Scientist: The site on this flavobacterial target, the N-terminal hotdog domain of an acyl-ACP thioesterase, mixes acidic and basic side chains with a few hydrophobic ones. How does an antibody Fv satisfy both kinds of surface?

Target: MFEKKIRVQQSDLDQLEHVNNVKYVDWVQDIALEHWNKKAPLEMQEKWVWVMTKHCIEYRKASFLGNTISVKTYLESSNGAMATRIVEFYNESDNKASVTSTTSWCLLDASTFKPKRIPEDVSAVFIE

Starting Fv: VH: EVQLQQSGAELVKAGASVKLSCPASGLDLTDYSVHWVKQRPEQGLEWIGRIFFDEGKTKFDPKFQGKATITADTSSNTAYLQLSSLTSEDTAVYYCARTYAGAFAYWGQGTTLTVSS VL: DIQMTQSSSSFSVSLGDRVTITCKATEDISDHLAWYQQKPGSAPRLLISGASKLQTGVPSRFSGSGSGKDYTLSITSLQTEDVATYYCQQVLGLSATFGGGTKLEIK

This is the structural model for those sequences.
Amino acid sequence: MFEKKIRVQQSDLDQLEHVNNVKYVDWVQDIALEHWNKKAPLEMQEKWVWVMTKHCIEYRKASFLGNTISVKTYLESSNGAMATRIVEFYNESDNKASVTSTTSWCLLDASTFKPKRIPEDVSAVFIE
Amino acid sequence: EVQLQQSGAELVKAGASVKLSCPASGLDLTDYSVHWVKQRPEQGLEWIGRIFFDEGKTKFDPKFQGKATITADTSSNTAYLQLSSLTSEDTAVYYCARTYAGAFAYWGQGTTLTVSS
Amino acid sequence: DIQMTQSSSSFSVSLGDRVTITCKATEDISDHLAWYQQKPGSAPRLLISGASKLQTGVPSRFSGSGSGKDYTLSITSLQTEDVATYYCQQVLGLSATFGGGTKLEIK
């Protein structure tokens, strides 16, 4: 489990004055990259790159200027070269996610850009 | 259990080159890096460099640039360290290691290199 | 690049002691730290990865802690087989640099 907090800024809002649905897509990619960059040793980051192949996102509840959003992410599963990541957005102290994201990611060799089966130590990076 | 079985001790004259081997048995190197570590008598551990085994891409500590070459043979599941222009400063035990999540989880037994004048 | 300093090169210790070995990095290494034990004539042995993750087969009297730049290896109730040299290593930077080592000796 990897977590961070985001405070909603004016630049995050749409014309309806709630967080733009597209902004959540940016935040999903940001936290996934942050999780990898924080946990993976540099040589691992030099050897491997992740490419998103699918993004499913569900918007349940709006968030507003000045709200603090707790973002939580983890790998749900992996098979072969593919991993499934969950990202959950919690507004303030709410106990149910306002937005949930499921993404599919493919592990590529950074030099050849060919898919490769996820090595056990690469997946272990995300567990702790 | 799983072993990196390094080549035997070497006695080599100053000015020559030597190639040390690190074959793996029961350990997959393909998607991992192999590192080389130097330890002079009664001294600490010095990182030399590493190779991404399948890709062949190397990186070295600046101290070993021009001294050390690291290669891999995927067909024999073996990594190699070559040292050139040997001097007495190269007399040491040389270890190979494979990583797991960045830590050196698997170590060879070491190869003792003695450089004679 | 990131350098690692172990403040003591040796300790004189007694059986049953609690021993603490420290390691300092020149930059924040975000828990990308490993601890190794080395006995004479043998290869190093990985004890701790990720600053605090005890490796399989390592006795529970070993523990790792710390964060940022400052890390410790602790041994509770020192045993005779724990007499060895201990190295820290960072695995975040451009080189995978080791500390200078800390040798434990029985009084």

Colleague: Every structure and binding effect here comes from computation, not laboratory measurement. H: and L: mark the binder's heavy and light chains, each numbered sequentially, and unprefixed residues are the target's. Initially, the heavy-chain loops meet E43, E46, K47, K116 and D121, while the light chain covers K38 through L42. Each round starts from the running best and is compared with it.

Scientist: How would you categorise H:Y32→E/H:Y100→R/L:G93→P?

Colleague: Strongly affinity-reducing, by prediction. Both tyrosines originally rest against D121, and L:G93 grazes L42. The variant has no reliable pose, so any explanation is tentative, but glutamate near D121 could be repelled.

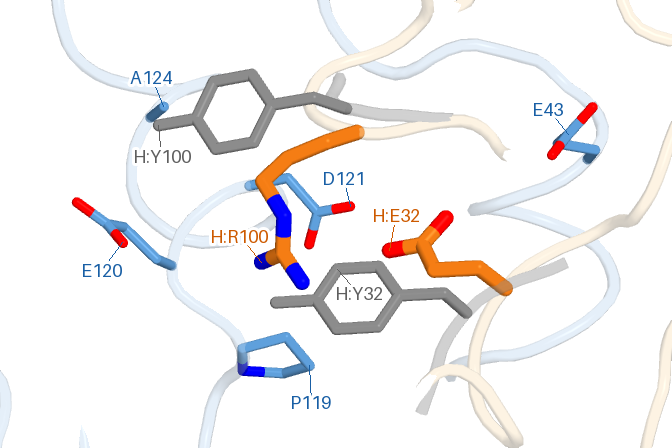
H:Y32→E/H:Y100→R near E120 and D121, with old side chains gray, new ones orange and target residues blue. In every panel, a dashed line is a polar contact in that particular model; the discussion ignores those that don't recur across predictions.

Scientist: Is H:Y32→M/L:V91→L a downgrade?

Colleague: Yes, a predicted downgrade. Methionine loses the tyrosine's contact with D121, while L:91 still only brushes P41 and L42. H:D54 gains a salt bridge to K47, but a flexible chain may replace the flat ring poorly.

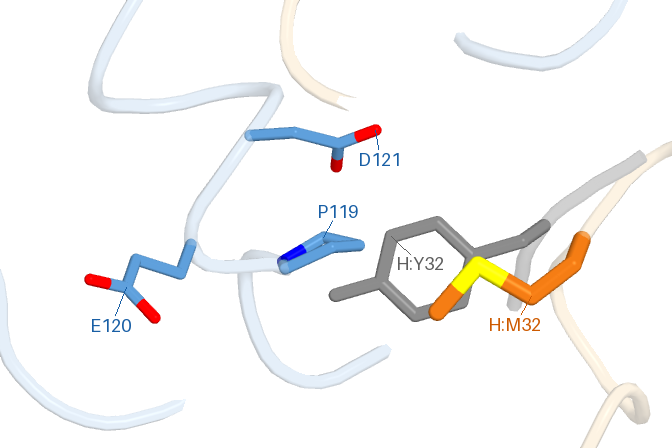
H:Y32→M beside P119, E120 and D121.

Scientist: What's the verdict on H:R50→K/L:S30→F/L:L94→W?

Colleague: Unfavorable, with much weaker binding predicted. H:R50 starts out paired with E46, L:L94 against L42, and L:S30 just reaching K38. No dependable pose emerges to distinguish lysine's shorter reach from crowding by the new rings.

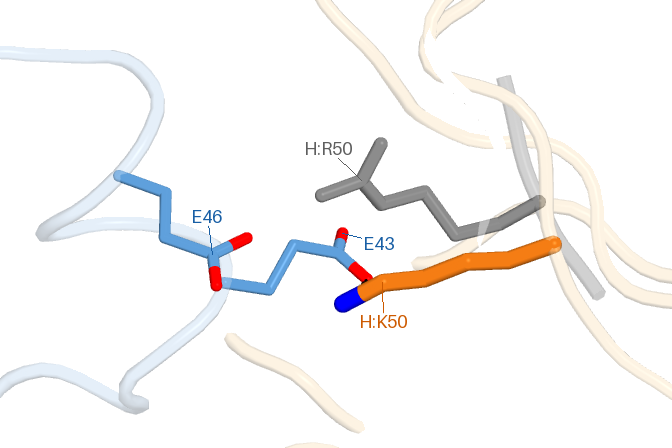
H:R50→K beside E43 and E46.

Scientist: What does H:F52→I/H:T99→S do?

Colleague: Decline, and the predicted drop is steep. H:F52 lies across E43, E46 and K47, whereas H:T99 hardly reaches E43. The new pose is uncertain, but isoleucine may cover those long side chains less well than a ring.

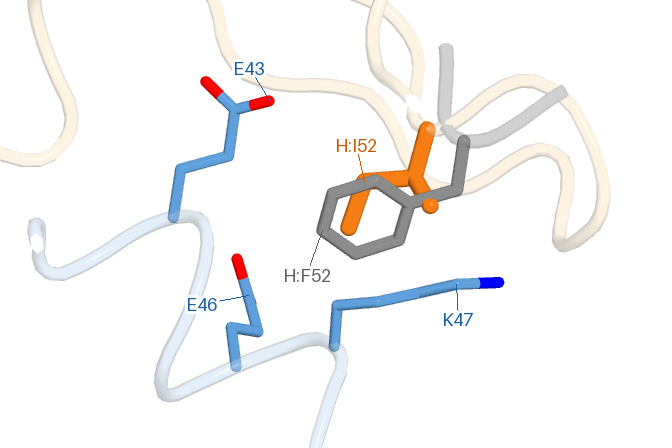
H:F52→I beside E43, E46 and K47.

Scientist: Does H:D31→S/H:T99→R/L:K53→G weaken or strengthen the grip?

Colleague: It weakens the modelled grip. Serine keeps contact with W48 and P119 but loses the K116 salt bridge, and L:53 has no stable contact either way. Arginine pairs with E43, yet H:F52 and H:K59 let go of E46, and H:Y100 leaves D121. The new charge pair may come at its neighbours' expense.

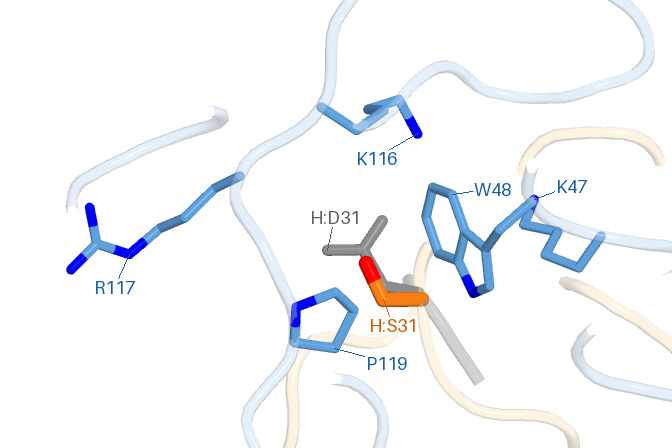
H:D31→S beside W48, K116 and P119.

Scientist: With H:Y32→S/H:F52→D/H:E55→P, is binding predicted to drop?

Colleague: Yes, sharply, and no trustworthy pose remains. The swaps remove the rings against D121 and E43, along with the side chain that hydrogen-bonds to S111. Aspartate near E43 and E46 plausibly adds repulsion.

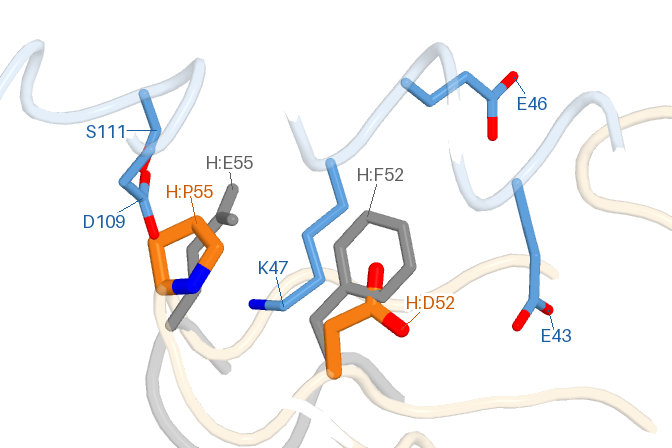
H:E55→P/H:F52→D laid onto the earlier pose, near E43, E46, K47 and S111.

Scientist: Which category fits H:S33→F?

Colleague: Affinity-reducing, in the prediction. Serine in the first heavy loop hydrogen-bonds to E43, while phenylalanine can only lean on it. Despite some new contacts nearby, H:F52 shifts off E43 and E46 toward W48, and H:D54 loses K116. This lone swap suggests the spot suits a small polar residue.

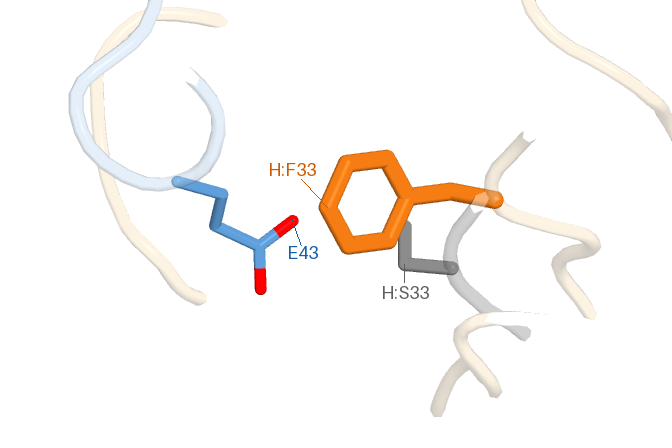
H:S33→F beside E43.

Scientist: Should H:D31→E/H:Y100→L/L:L92→Y count as a downgrade?

Colleague: Yes, a large predicted one. The original residues touch W48, P119 and K116 from H:31, D121 from H:100, and marginally L42 from L:92. The variant cannot be placed reliably, so contacts don't identify the cause.

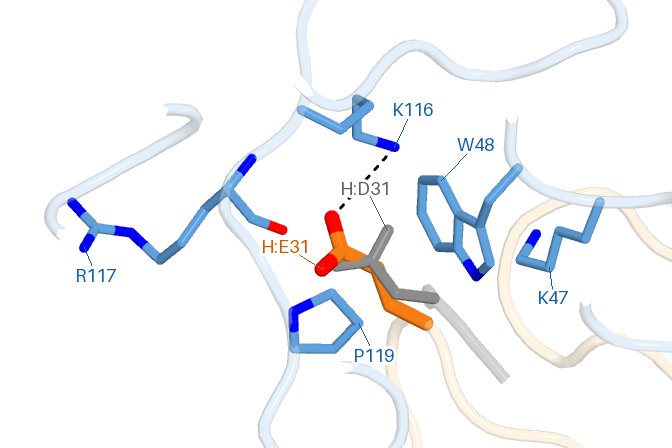
H:D31→E beside W48, K116 and P119.

Scientist: And the verdict on H:T30→V?

Colleague: Indifferent, with no real change predicted. Threonine grazes K116 and the similarly shaped valine grazes K47, so this edge position seems to contribute little. The running best stays.

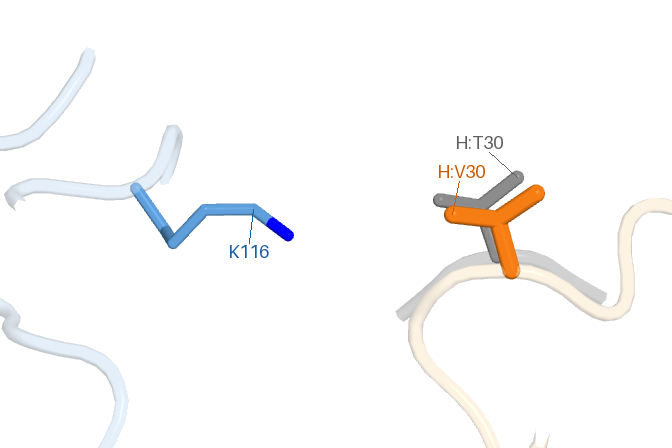
H:T30→V near K116.

Scientist: A verdict on H:Y100→F?

Colleague: Improvement, as predicted, and it becomes the running best. Without its hydroxyl, this ring in the third heavy loop extends its contact from D121 to E120 and A124, perhaps because it can settle closer without burying a polar group. H:R50 gains a salt bridge to E43 and L:L92 a backbone hydrogen bond to L42, though H:K59 loses E46.

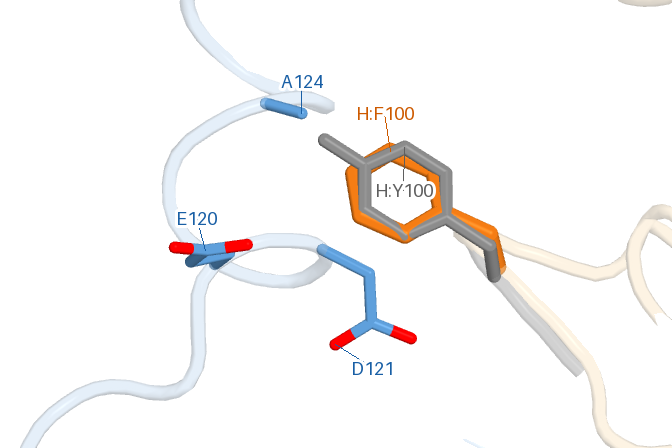
H:Y100→F beside E120, D121 and A124.

Scientist: What does H:F52→W/H:E55→T do to the grip?

Colleague: It strengthens the predicted grip, and both swaps carry forward. Tryptophan covers E43 and K47, leaving E46, while L:L94 picks up E43 and E46. Threonine gives up glutamate's bonds to K47 and S111 but removes a negative charge near D109. The H:H35 bond to E43 and the H:R50 bridge to E46 also go. The broader ring or the reduced repulsion could explain the gain.

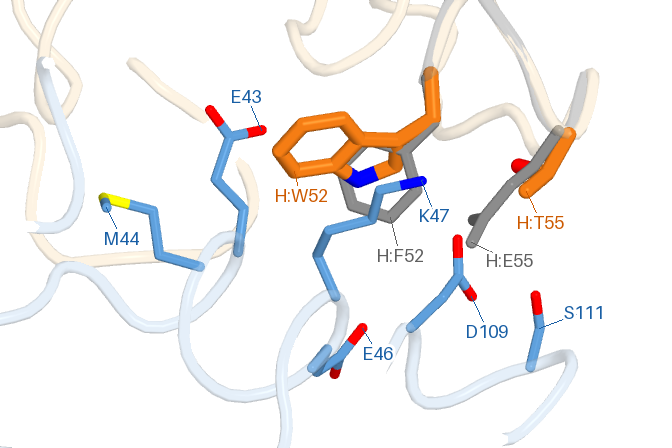
H:F52→W/H:E55→T near E43, K47, D109 and S111.

Scientist: Suppose we introduce H:D54→K/H:F100→Y/L:L92→N. Does binding drop?

Colleague: Yes, it is predicted to fall far, with no credible pose. Lysine reverses a charge that pairs with K47 and K116, tyrosine restores the less favored hydroxyl, and asparagine puts a polar group by L42. Any could contribute.

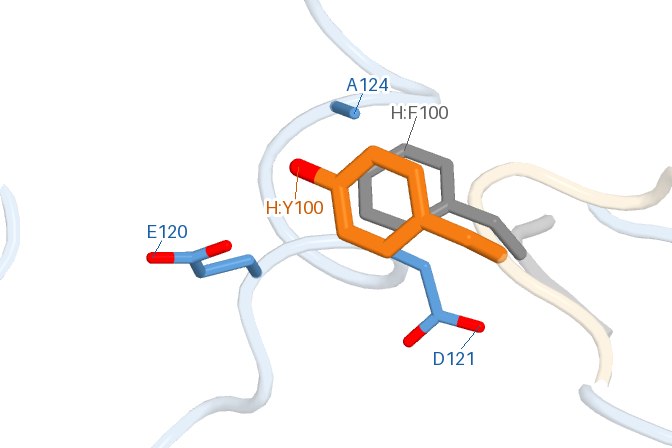
H:F100→Y laid onto the earlier pose, beside E120, D121 and A124.

Scientist: How do you categorise H:Y32→W/H:T55→I/L:L92→I?

Colleague: Affinity-reducing, as modelled. Tryptophan touches P119 and D121 just as tyrosine does, and H:55 stays peripheral. L:I92 loses the backbone hydrogen bond to L42, and neighbouring light-chain contacts with A40 and E46 disappear. Branching close to the backbone may disturb that loop.

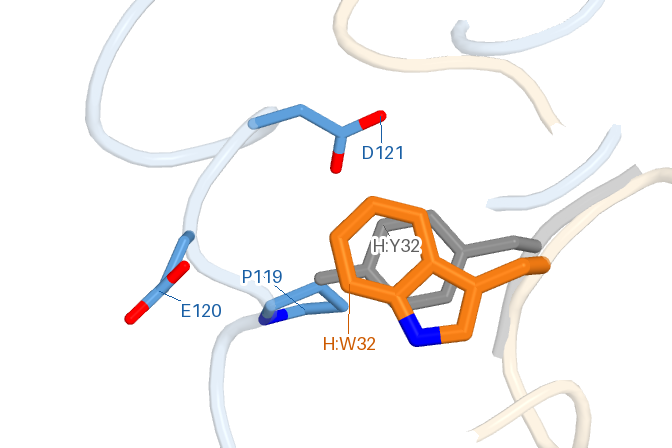
H:Y32→W beside P119, E120 and D121.

Scientist: Is H:H35→E/H:W52→E/H:A101→Y a step down?

Colleague: Yes, a big predicted step down. No convincing pose results, but two acids near E43 would be expected to repel it, and the ring covering K47 is gone. Tyrosine might also crowd the spot where H:A101's backbone bonds to D121.

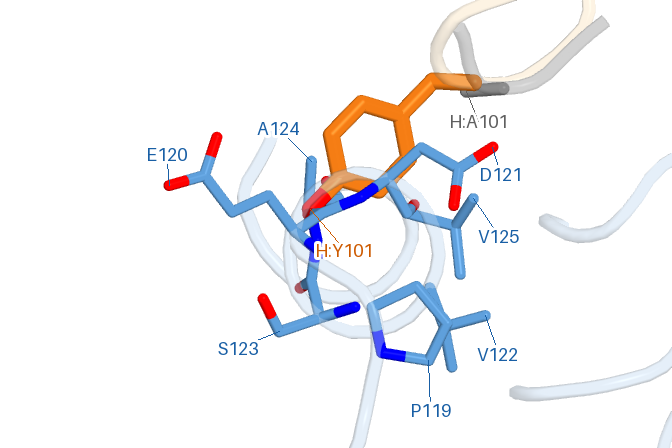
H:A101→Y laid onto the earlier pose, near D121, A124 and V125.

Scientist: What verdict does H:D31→M get?

Colleague: Indifferent, with predicted binding about level, so it isn't kept. Methionine still sits against W48 and P119, while both H:31 and H:D54 lose their salt bridges to K116. Those pairs may be worth little, or methionine's packing may compensate.

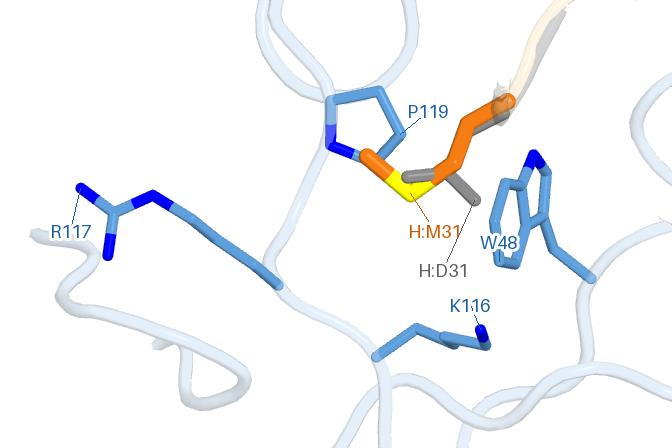
H:D31→M beside W48, K116 and P119.

Scientist: Sum up H:Y32→F/H:D54→K/L:V91→S.

Colleague: Decline, by prediction. Phenylalanine keeps D121 but loses P119, and L:91 still only skims P41. Lysine pairs with D109, but forfeits the bridges to K47 and K116 and brings a positive charge near K116. That trade may cost more than new H:D31 and H:W52 contacts return.

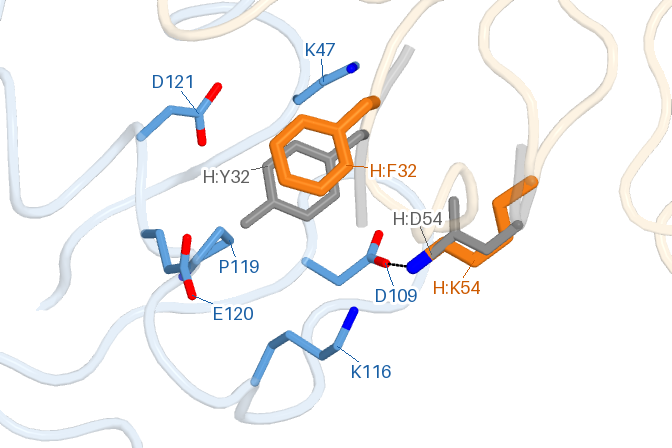
H:D54→K/H:Y32→F near K47, D109, K116, P119 and D121.

Scientist: Does H:A101→I/L:H32→L/L:L92→W loosen or tighten the grip?

Colleague: It tightens the predicted grip and becomes the running best. Isoleucine keeps the backbone bond to D121 and now nestles against P41, D121, A124 and V125. Tryptophan retains the backbone bond to L42 and adds packing there. L:L32 keeps only P41 of histidine's contacts, but L:S30 takes over the hydrogen bond to K38's backbone, and H:W52 reaches M44. Greater hydrophobic burial is a likely reason, though no single swap can be credited.

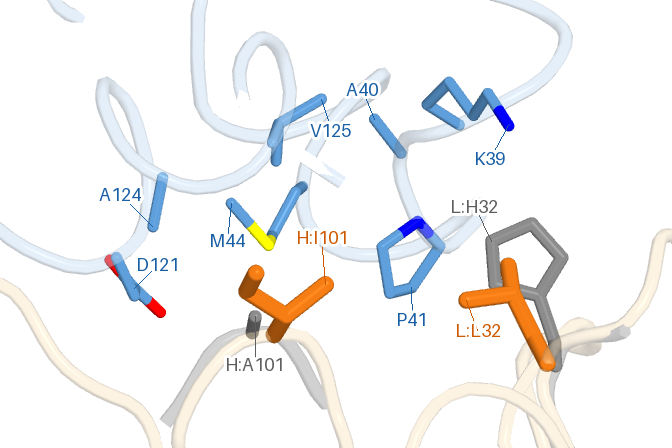
H:A101→I/L:H32→L near P41, D121, A124 and V125.

Scientist: Which design is best overall?

Colleague: That one, carrying H:F52→W/H:E55→T/H:Y100→F/H:A101→I/L:H32→L/L:L92→W. It is predicted to bind far better than the start, with a confidently modelled interface.

Final Fv: VH: EVQLQQSGAELVKAGASVKLSCPASGLDLTDYSVHWVKQRPEQGLEWIGRIWFDTGKTKFDPKFQGKATITADTSSNTAYLQLSSLTSEDTAVYYCARTFIGAFAYWGQGTTLTVSS VL: DIQMTQSSSSFSVSLGDRVTITCKATEDISDLLAWYQQKPGSAPRLLISGASKLQTGVPSRFSGSGSGKDYTLSITSLQTEDVATYYCQQVWGLSATFGGGTKLEIK

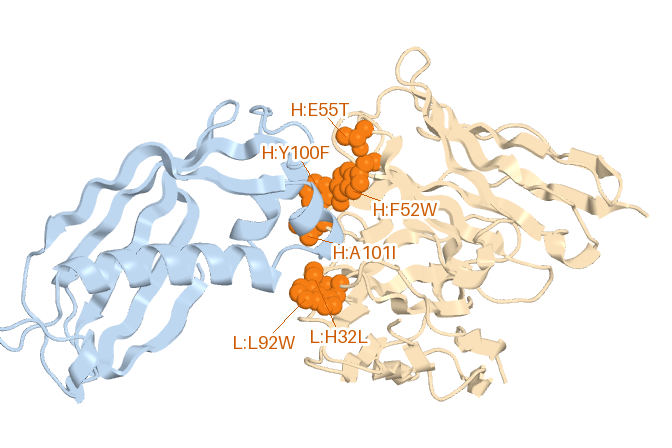
The final complex, with target pale blue, binder pale orange and changed side chains as orange spheres.

Scientist: So what does this target want?

Colleague: The predictions favor hydrophobic packing framed by polar contacts. That means phenylalanine at H:100 against E120, D121 and A124, and an aromatic at H:52 over E43 and K47. As a group, isoleucine at H:101, leucine at L:32 and tryptophan at L:92 suit the patch around P41, L42 and V125, with backbone bonds to D121 and L42 preserved.

Around that core, the favored design keeps tyrosine at H:32, serine at H:33 and arginine at H:50 facing E43, and aspartate at H:54 between K47 and K116. H:30 and H:31 look more forgiving. The predictions argue against bulk at H:33 and, less directly because those swaps come in groups, against acids near E43 or D121, a positive charge at H:54, and removing the rings at H:32, H:52 or H:100.